# Side-chain swaps in a minibinder against a UPF0149 family protein

The surface that the binder covers on its target, a UPF0149 family protein from Sphingomonas adhaesiva, is strongly acidic. Aspartates and glutamates surround a patch of leucine and methionine side chains and a short strand whose backbone is open to pairing. The 68-residue binder meets this surface with two arginine-rich helices and an intervening strand flanked by loops.

Target sequence: MRDAAIDEAPDPDPLAALEYLLAERFDDAMLLSELDGYLAALIVGPDTVPQSRWLPRIWGGGPSLLTDEAEAQRFVDLLIHHYEELRRNIAGGAFEPLVDVDERSGETMWELWIEGFAQGMALAPAGWNRLRVTRDPDGAAAMAGISRLVAIADRLIELTREEEDEYDRTATTLIAGWVPMIDRWRLTHDQGPATRAPGRNDPCPCGSGKKHKKCCLAPA

Starting binder sequence: MRSRYAALLERLLRSGPRFFRRSRGSSSFSYYYEYYWEYLVARLLRRARRAGDPSALDLAREFRRRYR

The predicted pose of the binder on its target:
Amino acid sequence: MRDAAIDEAPDPDPLAALEYLLAERFDDAMLLSELDGYLAALIVGPDTVPQSRWLPRIWGGGPSLLTDEAEAQRFVDLLIHHYEELRRNIAGGAFEPLVDVDERSGETMWELWIEGFAQGMALAPAGWNRLRVTRDPDGAAAMAGISRLVAIADRLIELTREEEDEYDRTATTLIAGWVPMIDRWRLTHDQGPATRAPGRNDPCPCGSGKKHKKCCLAPA
Amino acid sequence: MRSRYAALLERLLRSGPRFFRRSRGSSSFSYYYEYYWEYLVARLLRRARRAGDPSALDLAREFRRRYR
Repeated sequence: MRDAAIDEAPDPDPLAALEYLLAERFDDAMLLSELDGYLAALIVGPDTVPQSRWLPRIWGGGPSLLTDEAEAQRFVDLLIHHYEELRRNIAGGAFEPLVDVDERSGETMWELWIEGFAQGMALAPAGWNRLRVTRDPDGAAAMAGISRLVAIADRLIELTREEEDEYDRTATTLIAGWVPMIDRWRLTHDQGPATRAPGRNDPCPCGSGKKHKKCCLAPA
Repeated sequence: MRSRYAALLERLLRSGPRFFRRSRGSSSFSYYYEYYWEYLVARLLRRARRAGDPSALDLAREFRRRYR
């Protein structure tokens, strides 16, 4: 850092600082683009994942090479800062996926971002399964689009070279539209069982084994 | 079963060394234009090997053959 001679250098770029720690303090931490996708999935995911579950995944749960407690605190502060900025951008209509861009062609390395997103989805799959079967057209389209990008990144769908080149130019724009649509679906359409009152067709909370509507909610 | 980075590794193999920028912000890599590609390839090949991807050895040899 060119300003390292100052008593307490300002933090010139939180993303660069976070990337440095990910690269230099862990054997196999997420790449920065993967982390961005991972956090996006946690933010818009229909079921909340507590920090104790998602934090260790960032470095694989193994030992760290963080030099002291102050550096560990700085790492966590940078993660939370990025998480909160991402959440605000998604909610405020300013979300853009953080990706590596080929300087010559302008094509994006969207696959890293999508693999991070998939890792976030995997932490609480039940909520994502509710989205997969939604009747809301916007939620369904966004989930289908994300699922297609995951399948392409994993080579489960074979593309022509021309299709590959087109996704390399367009995937980040598609992601920028779909992620906020999933967030809106979560806020307005999701009826998640674990964090909501029992629905009419859910098992009755009294333990009878009947549907709620046919038990405690039934008319006399 | 192929690793979940297979498509990206094959794209990186075809393209060869490239200079990257972030879509926003800056990078901690002082050499990110030419060294980030090598770093990324090494990281993804290591992940494929650890995941037991049967193509990992062939990919590693092909990267070495083309971009030594």

All structures and all changes in binding described here come from computation, not from measurement. Each variant is built on and compared with the template, meaning the best design so far, which is initially the starting binder. Swaps always refer to binder positions.

## 1. F20W/S23L/F29I

F20W/S23L/F29I leaves predicted affinity about unchanged, and the template stays. In the binder's strand, Trp20 covers the same target residues as phenylalanine: Asp100, Val101, Asp102 and Met109. In the following loop, Leu23 loses serine's side-chain hydrogen bonds to the target backbone but keeps main-chain pairing with target Val99 and reaches Val101, perhaps in compensation. Binder Ile29 gives up the contact with target Glu19.

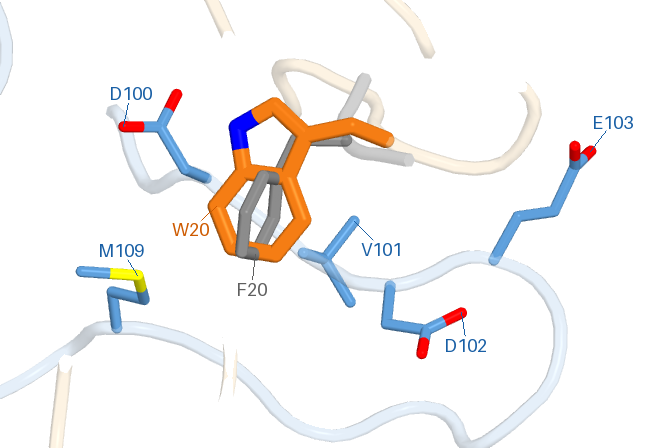
F20W beside target Asp100 to Glu103 and Met109, with the old side chain gray, the new one orange and target residues blue. Dashes in these pictures mark polar contacts in a single prediction; a bond that most other predictions lack is treated as absent in the text.

## 2. L8V/F20Y

Predicted affinity rises with L8V/F20Y, which becomes the template. Val8, in the binder's first helix, rests on target Glu111 and Leu112 as leucine did, and binder Tyr20 keeps phenylalanine's partners. These unchanged contacts do not explain the gain. A smaller residue at position 8 may let the helix settle differently, since binder Arg11 acquires a salt bridge to target Glu107.

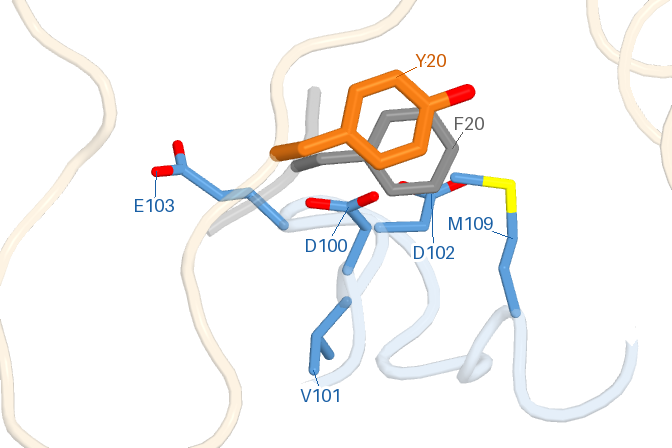
F20Y with target Asp100 to Glu103 and Met109.

## 3. R18E/F19Y/S27I

The loop swaps R18E/F19Y/S27I are predicted to be tolerated, but bring no clear gain and are not kept. Charge reversal at binder position 18 removes both a salt bridge to target Asp102 and a close approach to the like-charged target Arg104, effects that may cancel. Binder Tyr19 retains the backbone hydrogen bond to target Glu103, while position 27 has little contact to lose.

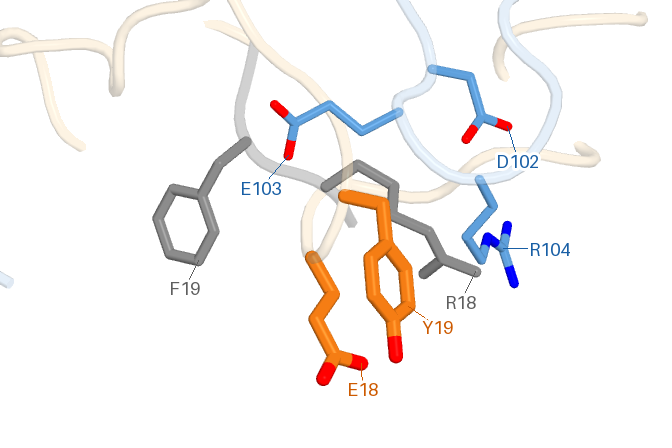
F19Y and R18E near target Asp102, Glu103 and Arg104, with the old binder superimposed on the new pose.

## 4. F19Y/F29L/L44I

F19Y/F29L/L44I is far inferior by the score. Binder Tyr19 now loses its backbone bond to target Glu103, although Leu29 gains contact with target Glu19. In the second helix, Ile44 keeps target Leu31 and adds Leu112. Because F19Y is tolerated in variant 3, the other swaps or their combination are suspect; a β-branched isoleucine may fit this helix poorly despite its added contact.

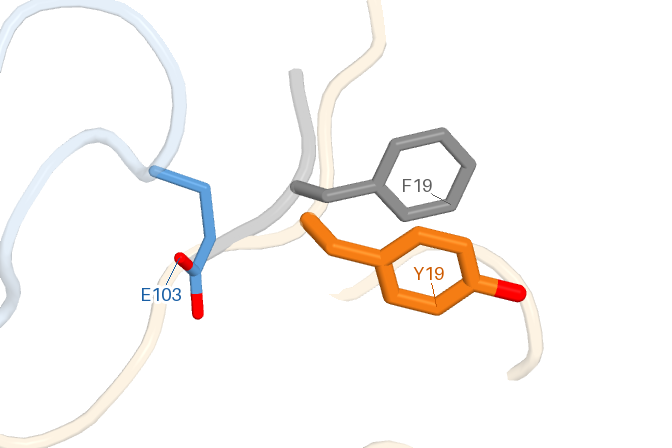
F19Y beside target Glu103.

## 5. Y20F/F29S/Y39V

Y20F/F29S/Y39V is predicted to be advantageous and becomes the template, with Val8 retained. The restored binder Phe20 lies against target Asp100 alone, and Ser29, like its predecessor, has no lasting partner. In the second helix, Val39 gives up tyrosine's packing against target Leu31 and only grazes Ala23. The benefit may therefore be indirect: binder Arg4 gains salt bridges to target Glu115 and Asp154, and binder Tyr5 switches its hydrogen bond from target Glu34 to Glu115.

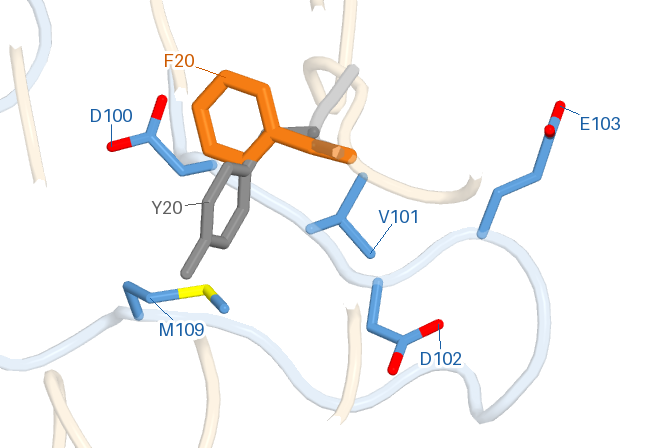
Y20F with target Asp100 to Glu103 and Met109.

## 6. A7R/R22W/S26A

With A7R/R22W/S26A, predicted affinity is lower, and the binder shifts on the target. Trp22, in the strand, keeps contact with target Leu98 but cannot replace arginine's salt bridges to target Glu19 and Asp100. Binder Ala26 lacks the hydroxyl that bonded to target Asp13. These losses appear to outweigh the new bridges from Arg7, in the first helix, to target Glu111, Glu164 and Asp168.

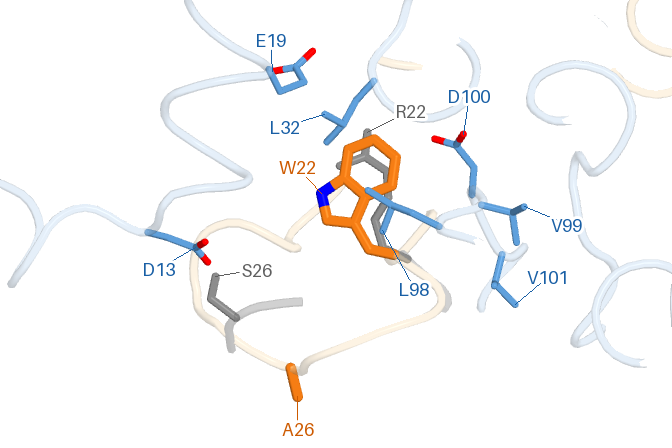
R22W and S26A among target Asp13, Glu19, Leu32 and Leu98 to Val101.

## 7. V8E/L12S/R50Y

Predicted affinity falls steeply for V8E/L12S/R50Y. The variant cannot be placed reliably on the target, so its contacts are unknown. In the template, binder Val8 and Leu12 cover target Met109, and Arg50 in the second helix pairs with target Asp28. The swaps plausibly remove that hydrophobic cover and ion pair while bringing a negative charge toward target Glu111.

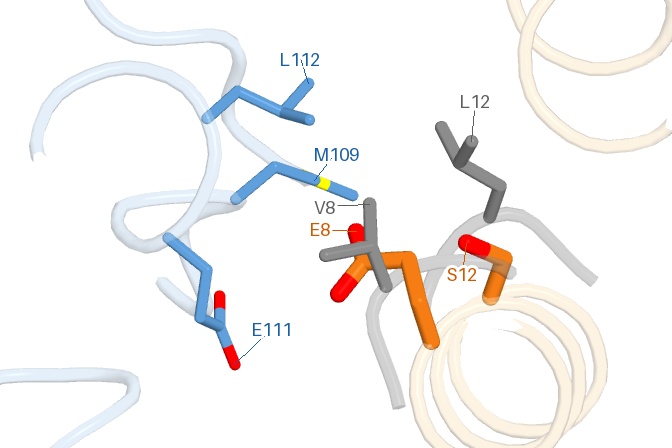
V8E and L12S overlaid on the template's pose, with target Met109, Glu111 and Leu112.

## 8. R18E/F19G

R18E/F19G is about level with the template by the score and is not adopted. Binder Arg18 has no stable partner in this template, and glutamate only brushes target Arg104. Binder Gly19 loses the ring that lay against Arg104 but still bonds to the backbone of target Glu103, suggesting that this position works mainly through its main chain.

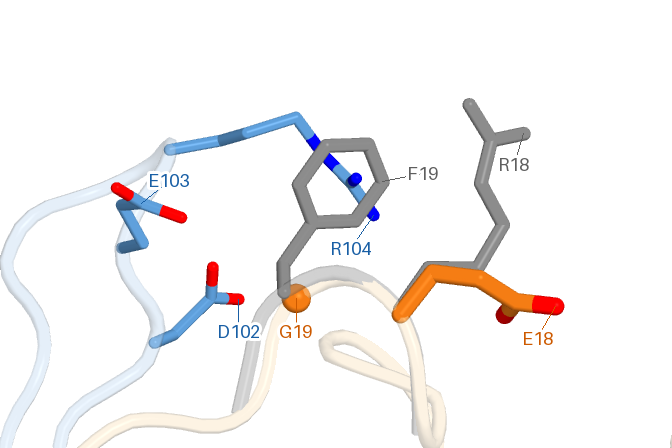
F19G and R18E with target Asp102, Glu103 and Arg104.

## 9. L12R/S23F

L12R/S23F is predicted to be severely damaging. Binder Arg12 stays on target Met109 and adds salt bridges to target Glu107, Glu111 and Asp168, but these may not repay the cost of placing a charge at a hydrophobic contact. Binder Phe23 trades serine's side-chain bonds to the backbone of target Pro97 and Val99 for packing, and neighboring binder Arg24 loses its bridge to target Asp36. Leucine at position 23 is tolerated in variant 1, so the missing hydroxyl alone is an unlikely cause.

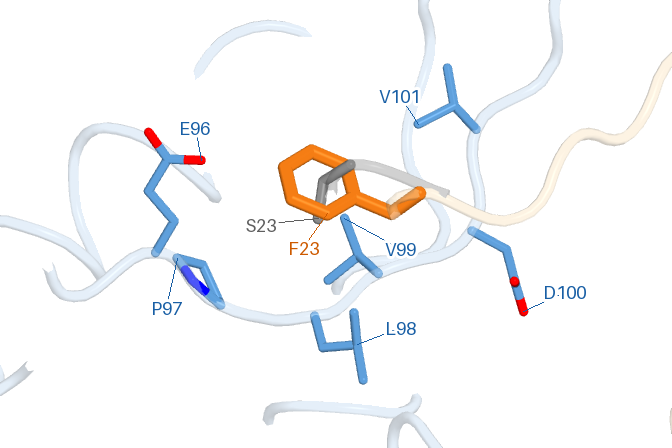
S23F along target Glu96 to Val101.

## 10. R4F/R24V/L44F

For R4F/R24V/L44F, predicted affinity is much lower, and the pose moves. Near the binder's N terminus, Phe4 replaces salt bridges to target Glu115 and Asp154 with packing. Loop residue Val24 loses the bridge to target Asp36 and the bond to the backbone of target Glu96. Binder Phe44 still meets target Leu112. Lost charge pairing and extra bulk could both contribute.

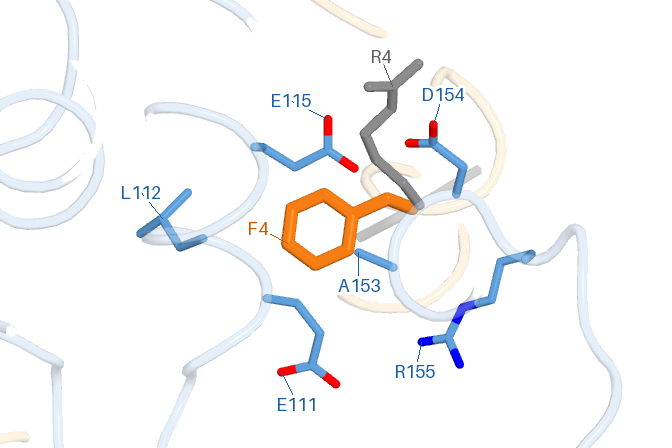
R4F with target Glu111, Leu112, Glu115 and Ala153 to Arg155.

## 11. F19A/R47L

By the score, F19A/R47L is greatly inferior to the template. Binder Ala19 preserves the backbone bond to target Glu103, as the tolerated glycine does. The likelier cause lies in the second helix, where Arg47 bridges target Asp28 and Glu34 and bonds to the backbone of Ala29. Leucine can do none of this and finds no lasting contact.

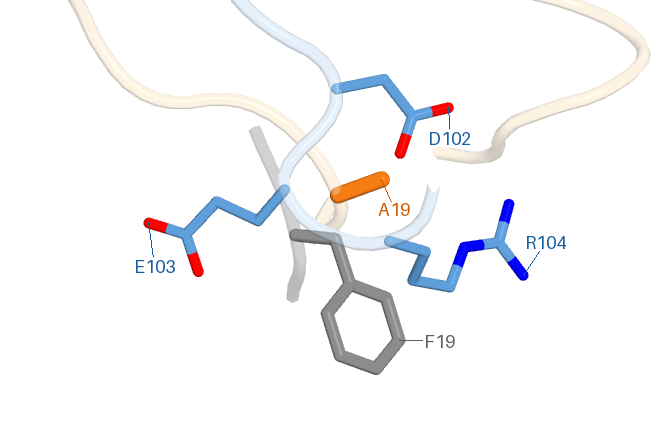
F19A beside target Asp102, Glu103 and Arg104.

## 12. R21L/R43N

Predicted affinity falls with R21L/R43N. Binder Leu21 maintains strand pairing with target Val101 but forfeits the salt bridge to Glu103. In the second helix, the short, neutral Asn43 still touches target Leu31 but no longer engages Asp28 or the Ala29 backbone. Binder Arg47 also exchanges target Asp28 for Glu115, so weaker pairing with this acidic loop probably contributes.

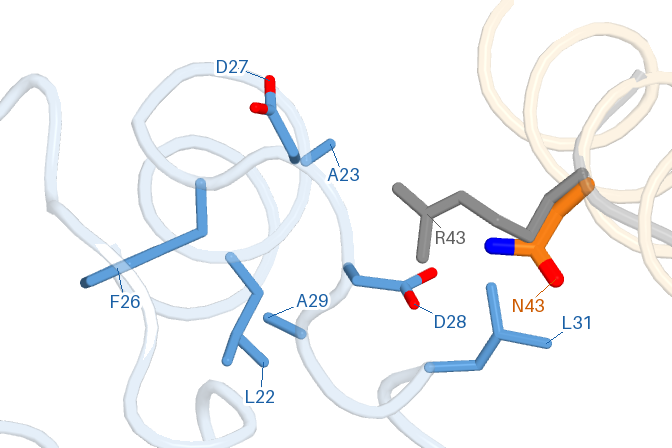
R43N with target Leu22, Ala23, Phe26 to Ala29 and Leu31.

## 13. F20M/L40H/R43T

F20M/L40H/R43T is inferior by the score. Binder Met20 adds contact with target Met109. His40, in the second helix, gains a hydrogen bond to target Asp100 but leaves target Leu112, and binder Thr43 loses arginine's links to target Asp28 and Ala29. The parallel with variant 12 suggests that position 43 needs length and charge, although neither variant isolates it.

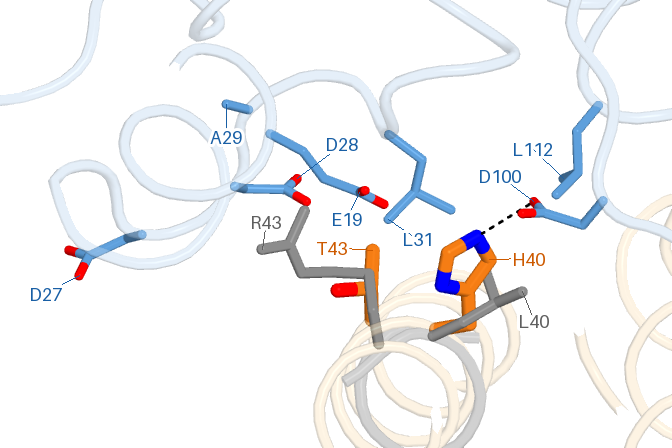
R43T and L40H among target Glu19, Asp27 to Ala29, Leu31, Asp100 and Leu112.

## 14. R4L/R47K

Predicted affinity holds roughly steady with R4L/R47K, and the template is retained. Binder Leu4 gives up arginine's salt bridges and lies against target Glu111 and Glu115, so charge there seems dispensable. Binder Lys47 loses target Glu34 but preserves the Asp28 bridge and the bond to the Ala29 backbone. Set beside the leucine of variant 11, this points to a preference for positive charge at position 47.

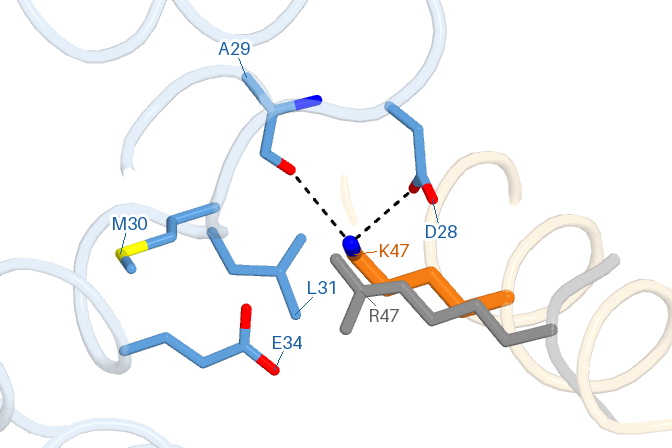
R47K with target Asp28 to Leu31 and Glu34.

## 15. Y5K/R11Q

The first-helix pair Y5K/R11Q is predicted to be highly damaging. Binder Lys5 forms a salt bridge to target Glu115 but loses the ring's packing against Leu112. Binder Gln11 keeps the hydrogen bond to the backbone of target Thr108, yet its neutral amide cannot sustain the bridges to Glu111 and Asp168. Either loss could account for the drop.

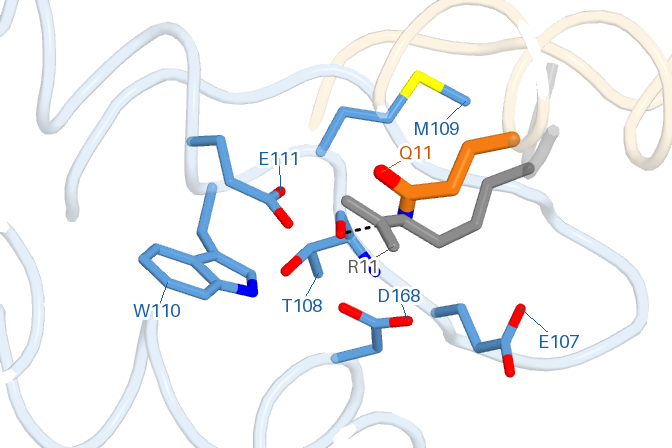
R11Q with target Glu107 to Glu111 and Asp168.

## 16. F19A/L44A

With F19A/L44A, predicted affinity falls sharply. Binder Ala19 again loses contact with target Arg104 while keeping its backbone bond, and binder Ala44 no longer reaches target Leu112. Since glycine is tolerated at position 19, lost hydrophobic packing at position 44 is the more plausible cause, though alanine at 19 is never tested alone.

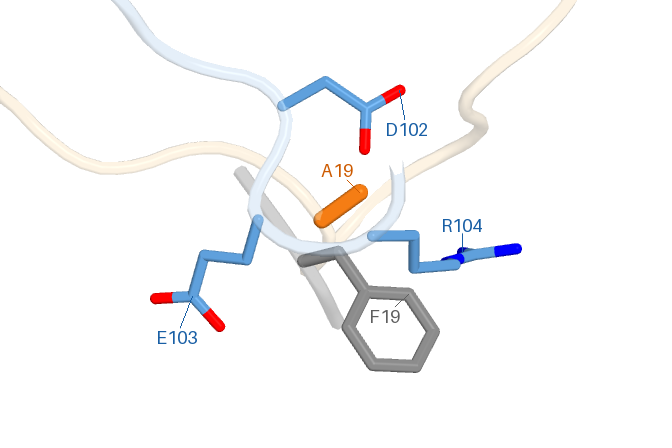
F19A near target Asp102, Glu103 and Arg104.

## 17. R4K/S26V/Y36L

R4K/S26V/Y36L is predicted to be tolerated, without displacing the template. Binder Lys4 keeps the bridge to target Asp154 but not that to Glu115. Binder Val26 exchanges a hydrogen bond to target Asp13 for nonpolar contact with Leu15 and Ala16 of the target, possibly an even trade. In the second helix, Leu36 rests on target Glu19 as tyrosine did.

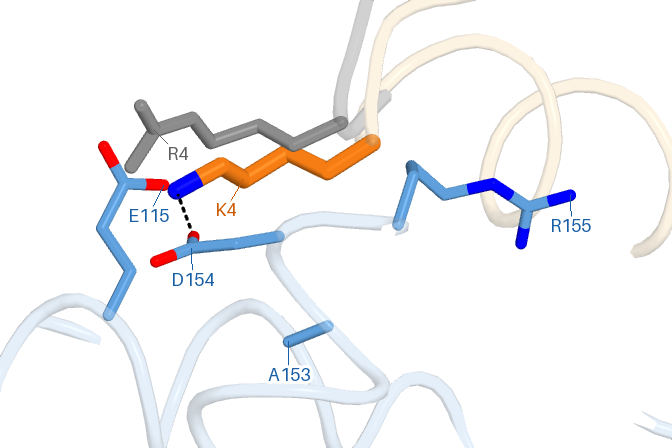
R4K with target Glu115 and Ala153 to Arg155.

## 18. S3D/R21Q/L40V

Predicted affinity is far lower for S3D/R21Q/L40V, and the binder changes position. Asp3, in its N-terminal loop, makes firmer contact with target Arg155, but binder Gln21 loses both the backbone bond to target Val101 and the bridge to Glu103. The shorter binder Val40 retains target Leu31 while releasing Asp100 and Leu112. Loosened strand pairing and thinner hydrophobic packing may act together.

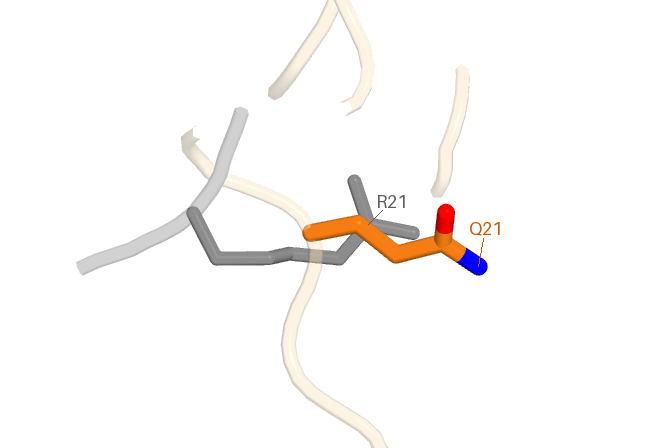
R21Q with the old binder superimposed on the new pose and no target residue near enough to draw.

## The final design and the target's preferences

The best design is variant 5, which differs from the starting binder by L8V/F29S/Y39V and is far superior to it by the score.

Final binder sequence: MRSRYAAVLERLLRSGPRFFRRSRGSSSSSYYYEYYWEVLVARLLRRARRAGDPSALDLAREFRRRYR

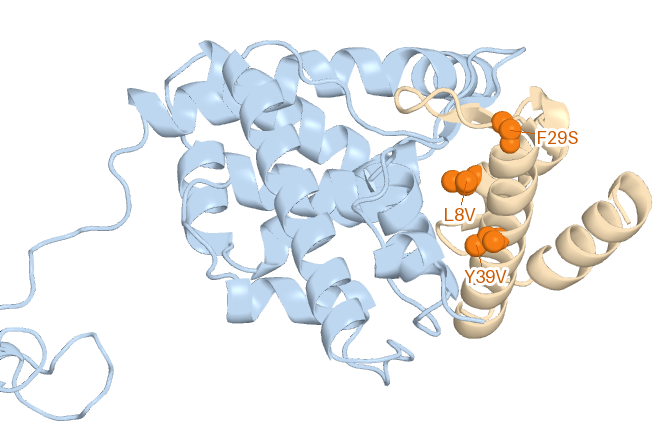
The final complex, with the target pale blue, the binder pale orange and side chains that differ from the start as orange spheres.

Because the swaps come in groups, the role of each position is inferred. The predictions favor a hydrophobic center, with binder Val8 and Leu12 over target Met109, binder Tyr5 and Leu44 on target Leu112, and binder Leu40 spanning target Leu31 and Leu112. Around it they favor long, positive side chains: binder Arg11 for target Glu111 and Asp168, Arg21 for target Glu103, Arg22 for target Glu19 and Asp100, and Arg24 for target Asp36. Target Asp28 is well served by binder Arg43 together with arginine or lysine at position 47. Backbone hydrogen bonds from binder positions 19, 21 and 23 align the strand with target Glu103, Val101 and Val99.

Binder positions 4, 18, 19, 26, 27 and 36 accept some variation, and small residues suffice at 29 and 39. The predictions disfavor making the hydrophobic center polar, reshaping its leucines, neutralizing the arginines that flank it or disturbing the strand pairing, even when new salt bridges form in exchange.